User: What kind of surface does this antibody cover on its target, ThiS, a small protein of thiamine biosynthesis from Bacteroidales? The sequences I'm starting from are these.
Target: MKVQVNNKEVEMTPASTLTQLAAQLELPVQGIAIAVNNKMIPRSEWEKFALQENDNLVVIKAACGG
Starting heavy and light chains: VH: EVKLVESGGGLVQPGGSLKLSCAASGISISGKYMSWVRQTPEKRLEWVAYISDDSSEIYYPDTVKGRFTISRDNAKNSLYLQMSSLRSEDTAMYYCAREAYVDDVIGAMDVWGAGTTVTVSS VL: DIQMTQSPSSLSASLGGKVTITCKASQDVDIYLAWYQHKPGKGPRLLIQYTSVYAPDIPSRFTGSGSGRDYSFSISNLEPEDIAIYYCLQFEKGFTFGGGTQLEIK

Structure prediction before any mutation:
Amino acid sequence: MKVQVNNKEVEMTPASTLTQLAAQLELPVQGIAIAVNNKMIPRSEWEKFALQENDNLVVIKAACGG
Amino acid sequence: EVKLVESGGGLVQPGGSLKLSCAASGISISGKYMSWVRQTPEKRLEWVAYISDDSSEIYYPDTVKGRFTISRDNAKNSLYLQMSSLRSEDTAMYYCAREAYVDDVIGAMDVWGAGTTVTVSS
Amino acid sequence: DIQMTQSPSSLSASLGGKVTITCKASQDVDIYLAWYQHKPGKGPRLLIQYTSVYAPDIPSRFTGSGSGRDYSFSISNLEPEDIAIYYCLQFEKGFTFGGGTQLEIK
């Protein structure tokens, strides 16, 4: 199964969740938000959010002010 | 219903001072970063002040630095802009804006008031 | 300071049509680019943030894309309520708005 993460292709096991994607990419436990197909997915929903072929993901990191 | 209401605008002479207020209702501003943004008569939008949720981070563009002071009172659910040494180029509609804040990331401004007019004229 | 160059400054298009507005940043702003709609008598309305992520309740006929320094915003199936001024905003380092695009529908 292939998805796009910040315009880069990522191979995932079929039926992977957002939690599993975050673990595979070694994303920080805090200061991260994820949108799938142009919609924000709250962290409380990540464990139950199943990825699909060609999903488009945007990983958003904390931005410094200024 | 979330609502931001600006007040304190008016006509002032160059060199004068005004204090703008923004009252939030329907949601708390605690935990949210806040901004003041102005729209000039030429319809340009300009950010003029930014304050973190606990007031530990405050930023201004050079155009207003030293003349404007942003502050907040989370217990009163209110944001303020103290403006001094006002110039004709400060004439604008001033908006209070709440930044989107999701999962400890900073977002664009998602809730805005309808604005209060400041006119700086002799 | 990051500067944002927005084009065009004004647009006229037909109902049901499609328009595209661009913003070019003076330096890389990554995903930290938003699009606003502004109508008289109201505060600006956030349409899109993080380049392509919809704000709540925004119709899918609004779209955003881009990376690095070059960003695009499109409205398809134009409706009369789309008459407004549209602005980009970079929020990677401070906040800088584009100069705005006035959309008219004929």

Model: It is a mostly nonpolar strand surface with a polar, partly charged rim. Target I32, A33, A35, V58 and I60 supply the greasy strand positions, with K61 beside them. The loop from N38 to P42 adds polar N38, basic K39 and nonpolar M40, and R43 and W46 follow on a helix. Every structure and every binding effect we discuss is computed, not measured.

In the starting model, heavy V105 in CDR-H3 sits against target G31, I32, A33, I60 and K61, while light CDR-L2 lies along N38, A35 and M40.

User: Take the edits heavy Y50H/light E92F. Does this mutant undermine what the incumbent, here the starting design, already does well?

Model: Heavy Y50, in CDR-H2, only grazes target G65, and light E92, in CDR-L3, only grazes C64. The prediction is no: the mutant keeps pace, and the incumbent stays. H50 loses its slight contact, F92 settles against C64, and light I31 lets go of I60. Perhaps the nonpolar gain at C64 offsets the losses.

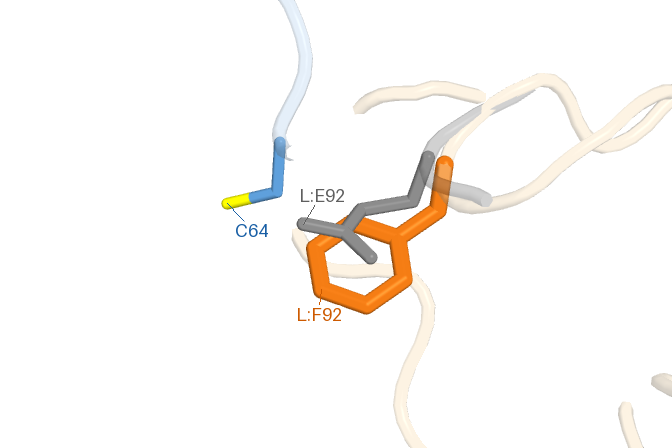
Light E92F beside target C64, with the old side chain in gray, the new one in orange and the target in blue. In every panel, a dashed line is a polar contact in that particular model; only those that persist from model to model count as bonds in the text.

User: Is the heavy Y59I/light Y32N mutant a stronger binder than the incumbent?

Model: Heavy Y59, in CDR-H2, rests on target G66. Light Y32, in CDR-L1, hydrogen-bonds to the backbone of K61 and leans on A63. The predicted answer is no, equivalent, so neither edit is carried forward. I59 has no lasting contact, N32 keeps only a faint touch on A63, and light I31 again leaves I60. The contacts don't explain why so much loss costs so little.

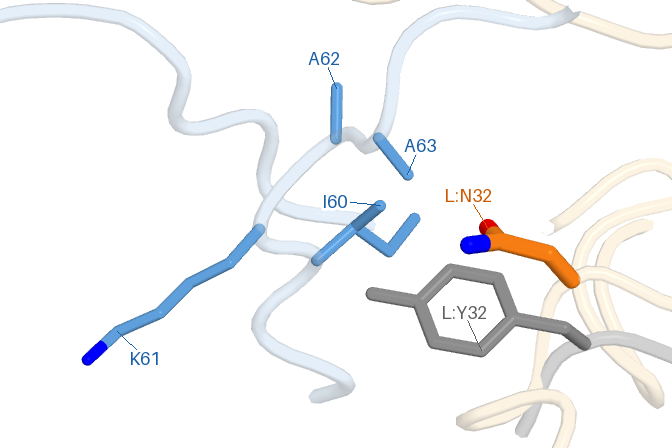
Light Y32N near target I60, K61, A62 and A63.

User: I wonder if you could help me understand the effect of heavy D103L/heavy V105W/light V53F on how well the binder recognises the target.

Model: Heavy D103, in CDR-H3, lightly touches target G31, I32, A33 and R43. Its neighbour V105 has the broad contact described earlier, and light V53, in CDR-L2, sits on A35 and M40. Recognition is predicted to suffer, so the incumbent stays. The model doesn't place the mutant reliably, so its new contacts can't be read. Added bulk at 105 and 53 or the lost acid at 103 could be responsible; the trial can't separate them.

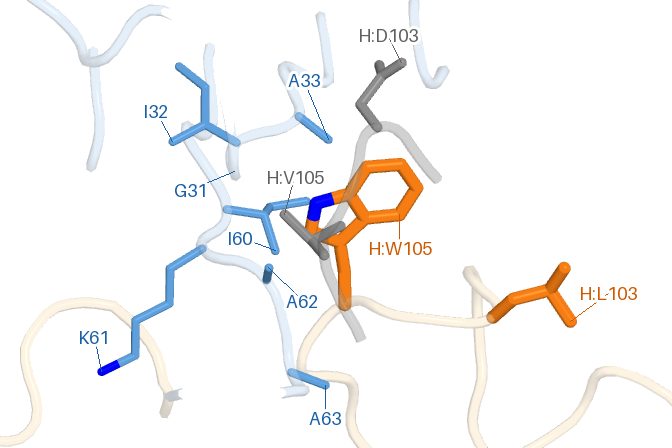
Heavy V105W and D103L near target G31, I32, A33, I60, K61, A62 and A63.

User: Say whether heavy Y59V/light Y50W/light S52D raises binding.

Model: Heavy Y59 rests on target G66, and light Y50, in CDR-L2, on I60. Light S52, in the same loop, hydrogen-bonds to N38 through its own backbone. By prediction it doesn't; it lowers binding, and the incumbent stands. No trustworthy placement emerges for the new side chains. A larger ring at 50 or a new charge at 52 may disturb the fit, but no single edit can be blamed.

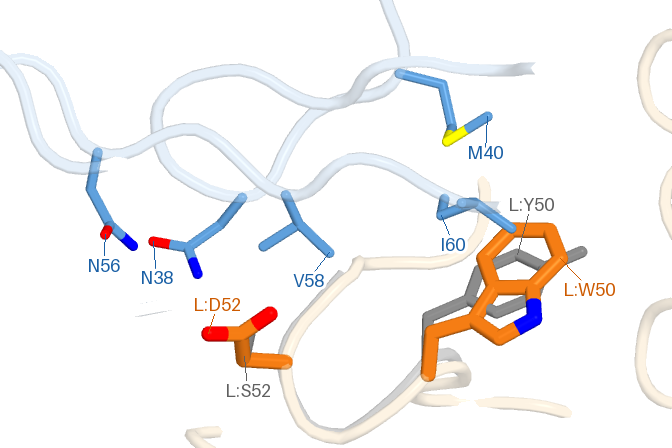
Light Y50W and S52D, laid onto the earlier design's pose, near target N38, M40, N56, V58 and I60.

User: Does heavy E99Q/light V53I undermine what the incumbent does well?

Model: Heavy E99, in CDR-H3, has no lasting target contact; light V53 sits on target A35 and M40. No, the mutant is predicted to build on it, and it becomes the incumbent. Q99 still touches nothing steadily, while I53 covers A35, N38, K39 and M40. The slightly larger aliphatic side chain plausibly fills more of that surface, though the edits were not tested apart.

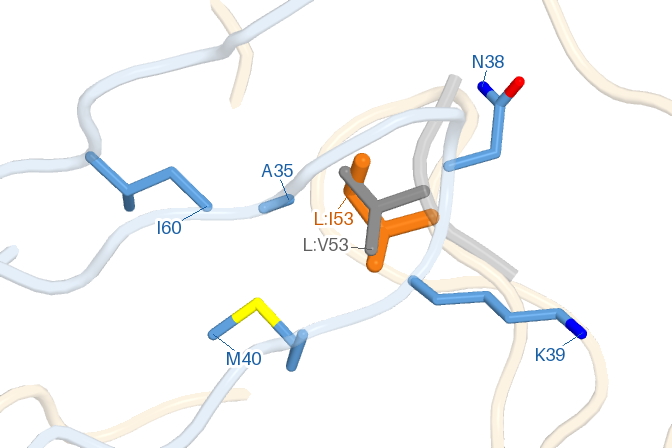
Light V53I near target A35, N38, K39, M40 and I60.

User: Starting from that design, is heavy V102Y/heavy D103V/light I31L a stronger binder?

Model: Heavy V102, in CDR-H3, sits on target M40. In this incumbent, heavy D103 lies against P42 and R43 and hydrogen-bonds to R43's backbone, and light I31, in CDR-L1, covers I60. The prediction is no, far weaker, so the incumbent stays. The mutant's arrangement is too uncertain to read. Valine at 103 cannot replace the aspartate's charge or hydrogen bond, which is one likely cause among three edits.

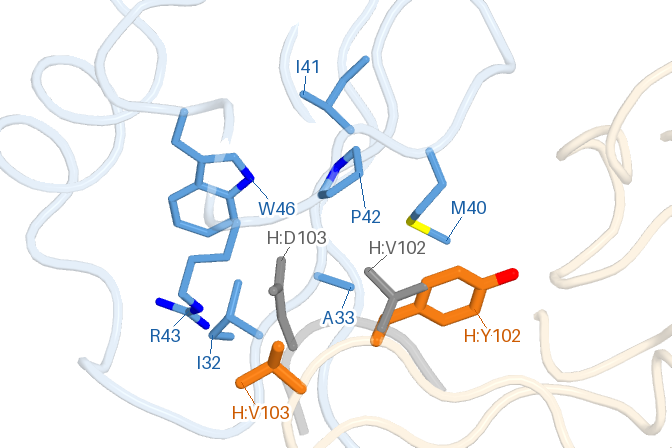
Heavy D103V and V102Y near target I32, A33, M40, I41, P42, R43 and W46.

User: How does light G94L alone affect recognition of the target?

Model: Light G94 is in CDR-L3 and, in this incumbent, makes no steady target contact. Recognition is predicted to improve, and the mutant becomes the incumbent. L94 makes no steady contact either. Elsewhere, heavy D104 gains a salt bridge with target R43. The gain belongs to this one edit, but whether that salt bridge explains it is unclear.

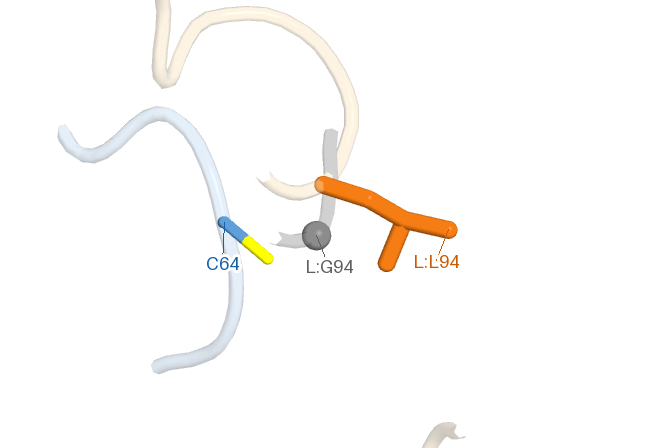
Light G94L near target C64.

User: Say whether heavy S55G/light E92Y raises binding over this new incumbent.

Model: Heavy S55, in CDR-H2, has no steady contact, and light E92 only brushes target A63. It doesn't, according to the prediction; binding is flat, and the incumbent stays. G55 and Y92 both lack steady contacts, and the salt bridge between heavy D104 and target R43 disappears. Losing it without a drop suggests that this bridge alone is not decisive.

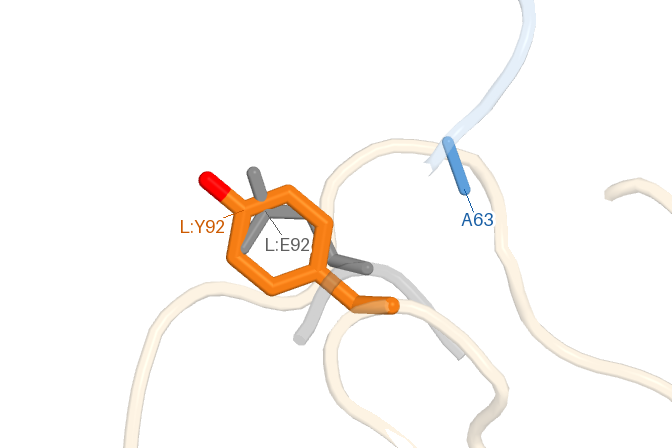
Light E92Y near target A63.

User: Does heavy S55G/heavy V102E undermine what the incumbent does well?

Model: Heavy S55 still touches nothing steadily, while V102 sits on target A33 and M40. Yes, it is predicted to undermine it severely, and the incumbent stays. E102 merely skims M40 and P42. Heavy V105 gains K61, but D103 loses P42, and D104 loses Q30 and its hydrogen bond to G31's backbone. S55G was also present in the flat result before this, so V102E is the likelier culprit: a charge suits this nonpolar patch poorly.

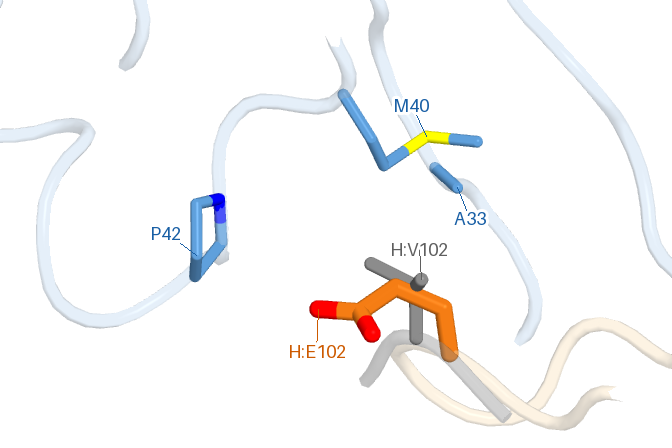
Heavy V102E near target A33, M40 and P42.

User: Is heavy V102F/heavy D104M/light Y54L a stronger binder?

Model: Heavy V102 covers target A33 and M40. Heavy D104, in CDR-H3, contacts Q30, hydrogen-bonds to G31's backbone and pairs with R43's charge. Light Y54, in CDR-L2, sits on N38 and shares a backbone-to-backbone hydrogen bond with it. The prediction is no, far weaker; the incumbent stays. F102 keeps only M40, M104 only Q30, and L54 only the backbone bond. Losing the acid at 104 is a plausible cause, but the three edits remain entangled.

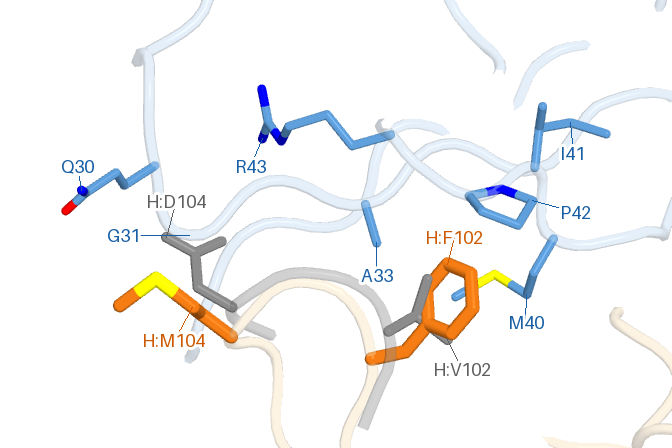
Heavy D104M and V102F near target Q30, G31, A33, M40, I41, P42 and R43.

User: What does heavy K32D do to recognition?

Model: Heavy K32 is in CDR-H1, with no steady target contact. Recognition is predicted to look essentially the same, so the incumbent stays. D32 touches nothing steadily either. Heavy D103 gains A33, while D104 loses all its listed contacts with Q30, G31 and R43. The contacts don't explain the level result, and they warn against counting bonds as if each had a fixed value.

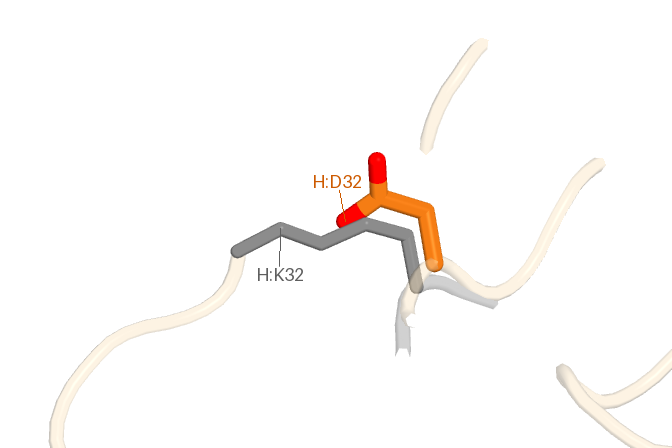
Heavy K32D, with no target residue close enough to be drawn.

User: Say whether heavy D104V, by itself, raises binding.

Model: Heavy D104 contacts target Q30, hydrogen-bonds to G31's backbone and forms the salt bridge with R43. It doesn't; the prediction is a large drop, and the incumbent stays. V104 only grazes G31. Valine can make neither the hydrogen bond nor the salt bridge, which probably matters. Still, K32D also loses those contacts in its model without a penalty, so they may not be the whole story.

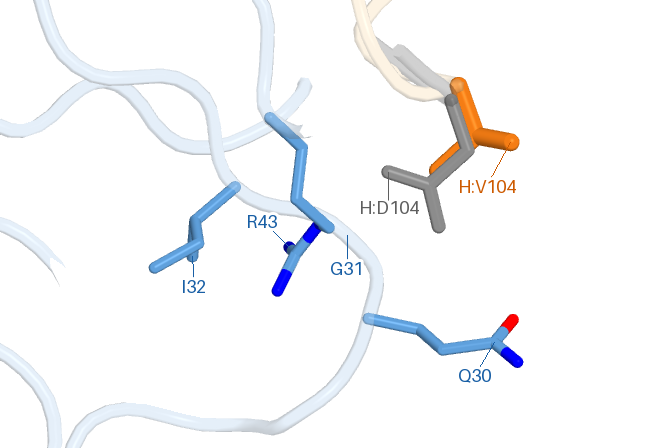
Heavy D104V near target Q30, G31, I32 and R43.

User: Does heavy D103H/heavy V105F/light S52N undermine what the incumbent does well?

Model: Heavy D103 lies on target P42 and R43 and hydrogen-bonds to R43's backbone. V105 covers G31, I32 and A33, and light S52 hydrogen-bonds to N38 through both backbone and side chain. Yes, the predicted damage is large, and the incumbent stays. The mutant's contacts can't be read with confidence. Replacing an acid near R43 may hurt, as may the bulkier ring at 105, but the edits aren't separated.

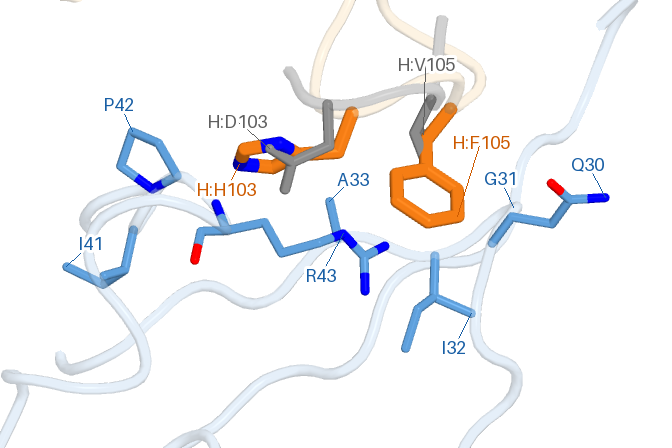
Heavy V105F and D103H, laid onto the earlier design's pose, near target Q30, G31, I32, A33, I41, P42 and R43.

User: Is heavy G31D/heavy Y101E/light E92Y a stronger binder than the incumbent?

Model: Heavy G31, in CDR-H1, and Y101, in CDR-H3, have no steady target contact; light E92 only brushes A63. Yes, stronger, by prediction, and all three edits are carried forward. None of the new residues holds a steady contact. The D104 salt bridge with target R43 goes, as does light Y50's contact with M40. The contacts don't explain the gain, nor show which edit brings it.

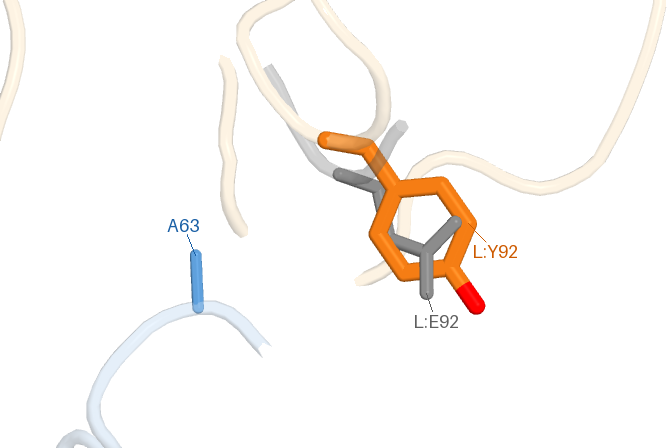
Light E92Y near target A63.

User: On this incumbent, what does light I53P/light Y54P do to recognition?

Model: Light I53 covers target A35, N38, K39 and M40, and Y54 sits on N38 with its backbone-to-backbone hydrogen bond. Recognition is predicted to suffer badly, so the incumbent stays. The model gives no dependable placement for either proline. Two rigid, smaller residues probably suit this stretch poorly, though their separate effects are unknown.

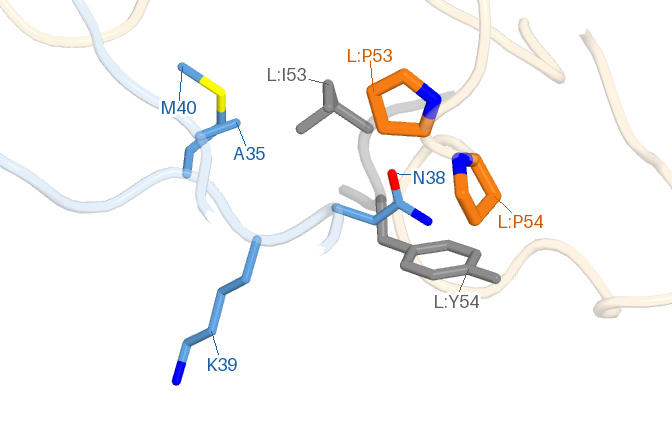
Light I53P and Y54P near target A35, N38, K39 and M40.

User: Say whether heavy D103L, now alone, raises binding.

Model: Heavy D103 lies on target P42 and R43 and hydrogen-bonds to R43's backbone. It doesn't; binding is predicted to fall sharply, and the incumbent stays. L103 can't be placed with confidence. Leucine offers neither the negative charge nor the hydrogen bond, a likely reason for the drop.

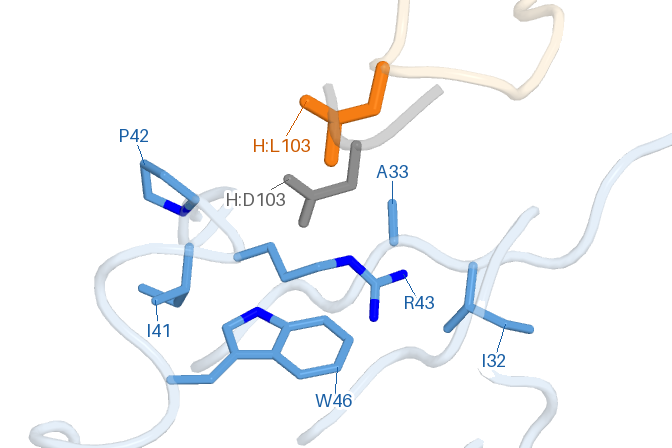
Heavy D103L near target I32, A33, I41, P42, R43 and W46.

User: Which design stands at the end, and what does this target want from a binder?

Model: The best design carries heavy G31D/E99Q/Y101E and light V53I/E92Y/G94L. It is predicted to bind far better than the start, with moderate confidence in its modelled interface.
Final heavy and light chains: VH: EVKLVESGGGLVQPGGSLKLSCAASGISISDKYMSWVRQTPEKRLEWVAYISDDSSEIYYPDTVKGRFTISRDNAKNSLYLQMSSLRSEDTAMYYCARQAEVDDVIGAMDVWGAGTTVTVSS VL: DIQMTQSPSSLSASLGGKVTITCKASQDVDIYLAWYQHKPGKGPRLLIQYTSIYAPDIPSRFTGSGSGRDYSFSISNLEPEDIAIYYCLQFYKLFTFGGGTQLEIK

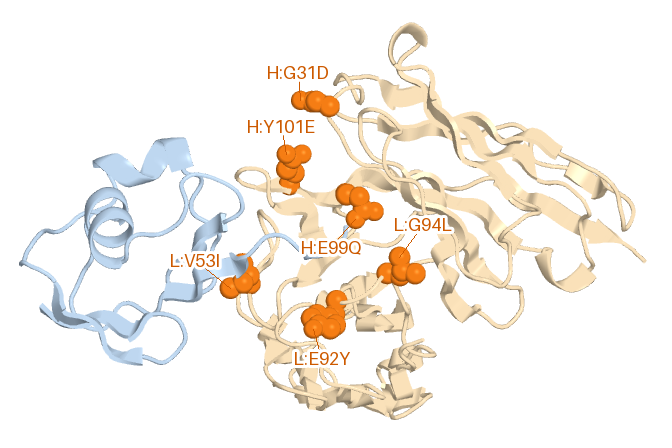
The whole final complex, with the target in pale blue, the binder in pale orange and the side chains changed from the start as orange spheres.

The predictions favor an acid at heavy 103, beside target P42 and R43: leucine alone is costly, and valine and histidine appear only in losing combinations. They also favor aspartate at heavy 104, where valine alone is costly, even though its exact contacts shift between models.

At heavy 102, a compact nonpolar side chain suits target A33 and M40. Glutamate looks harmful, while tyrosine and phenylalanine fail only in mixed company. Heavy V105 fills the surface around G31, I32 and A33; tryptophan and phenylalanine there also fail only alongside other edits, so keeping valine is prudent rather than proven.

On the light chain, isoleucine at 53 covers A35 through M40, S52 and Y54 hold N38, and I31 and Y50 cover I60. Keep these, and avoid prolines at 53 and 54 together; the individual contributions remain unresolved. Y32 bonds to K61's backbone, yet its loss in one pair of edits costs nothing clear.

Finally, residues without steady contacts can still matter: light G94L helps by itself. The predictions favor protecting the acids and the snug nonpolar contacts first, then testing such peripheral positions one at a time.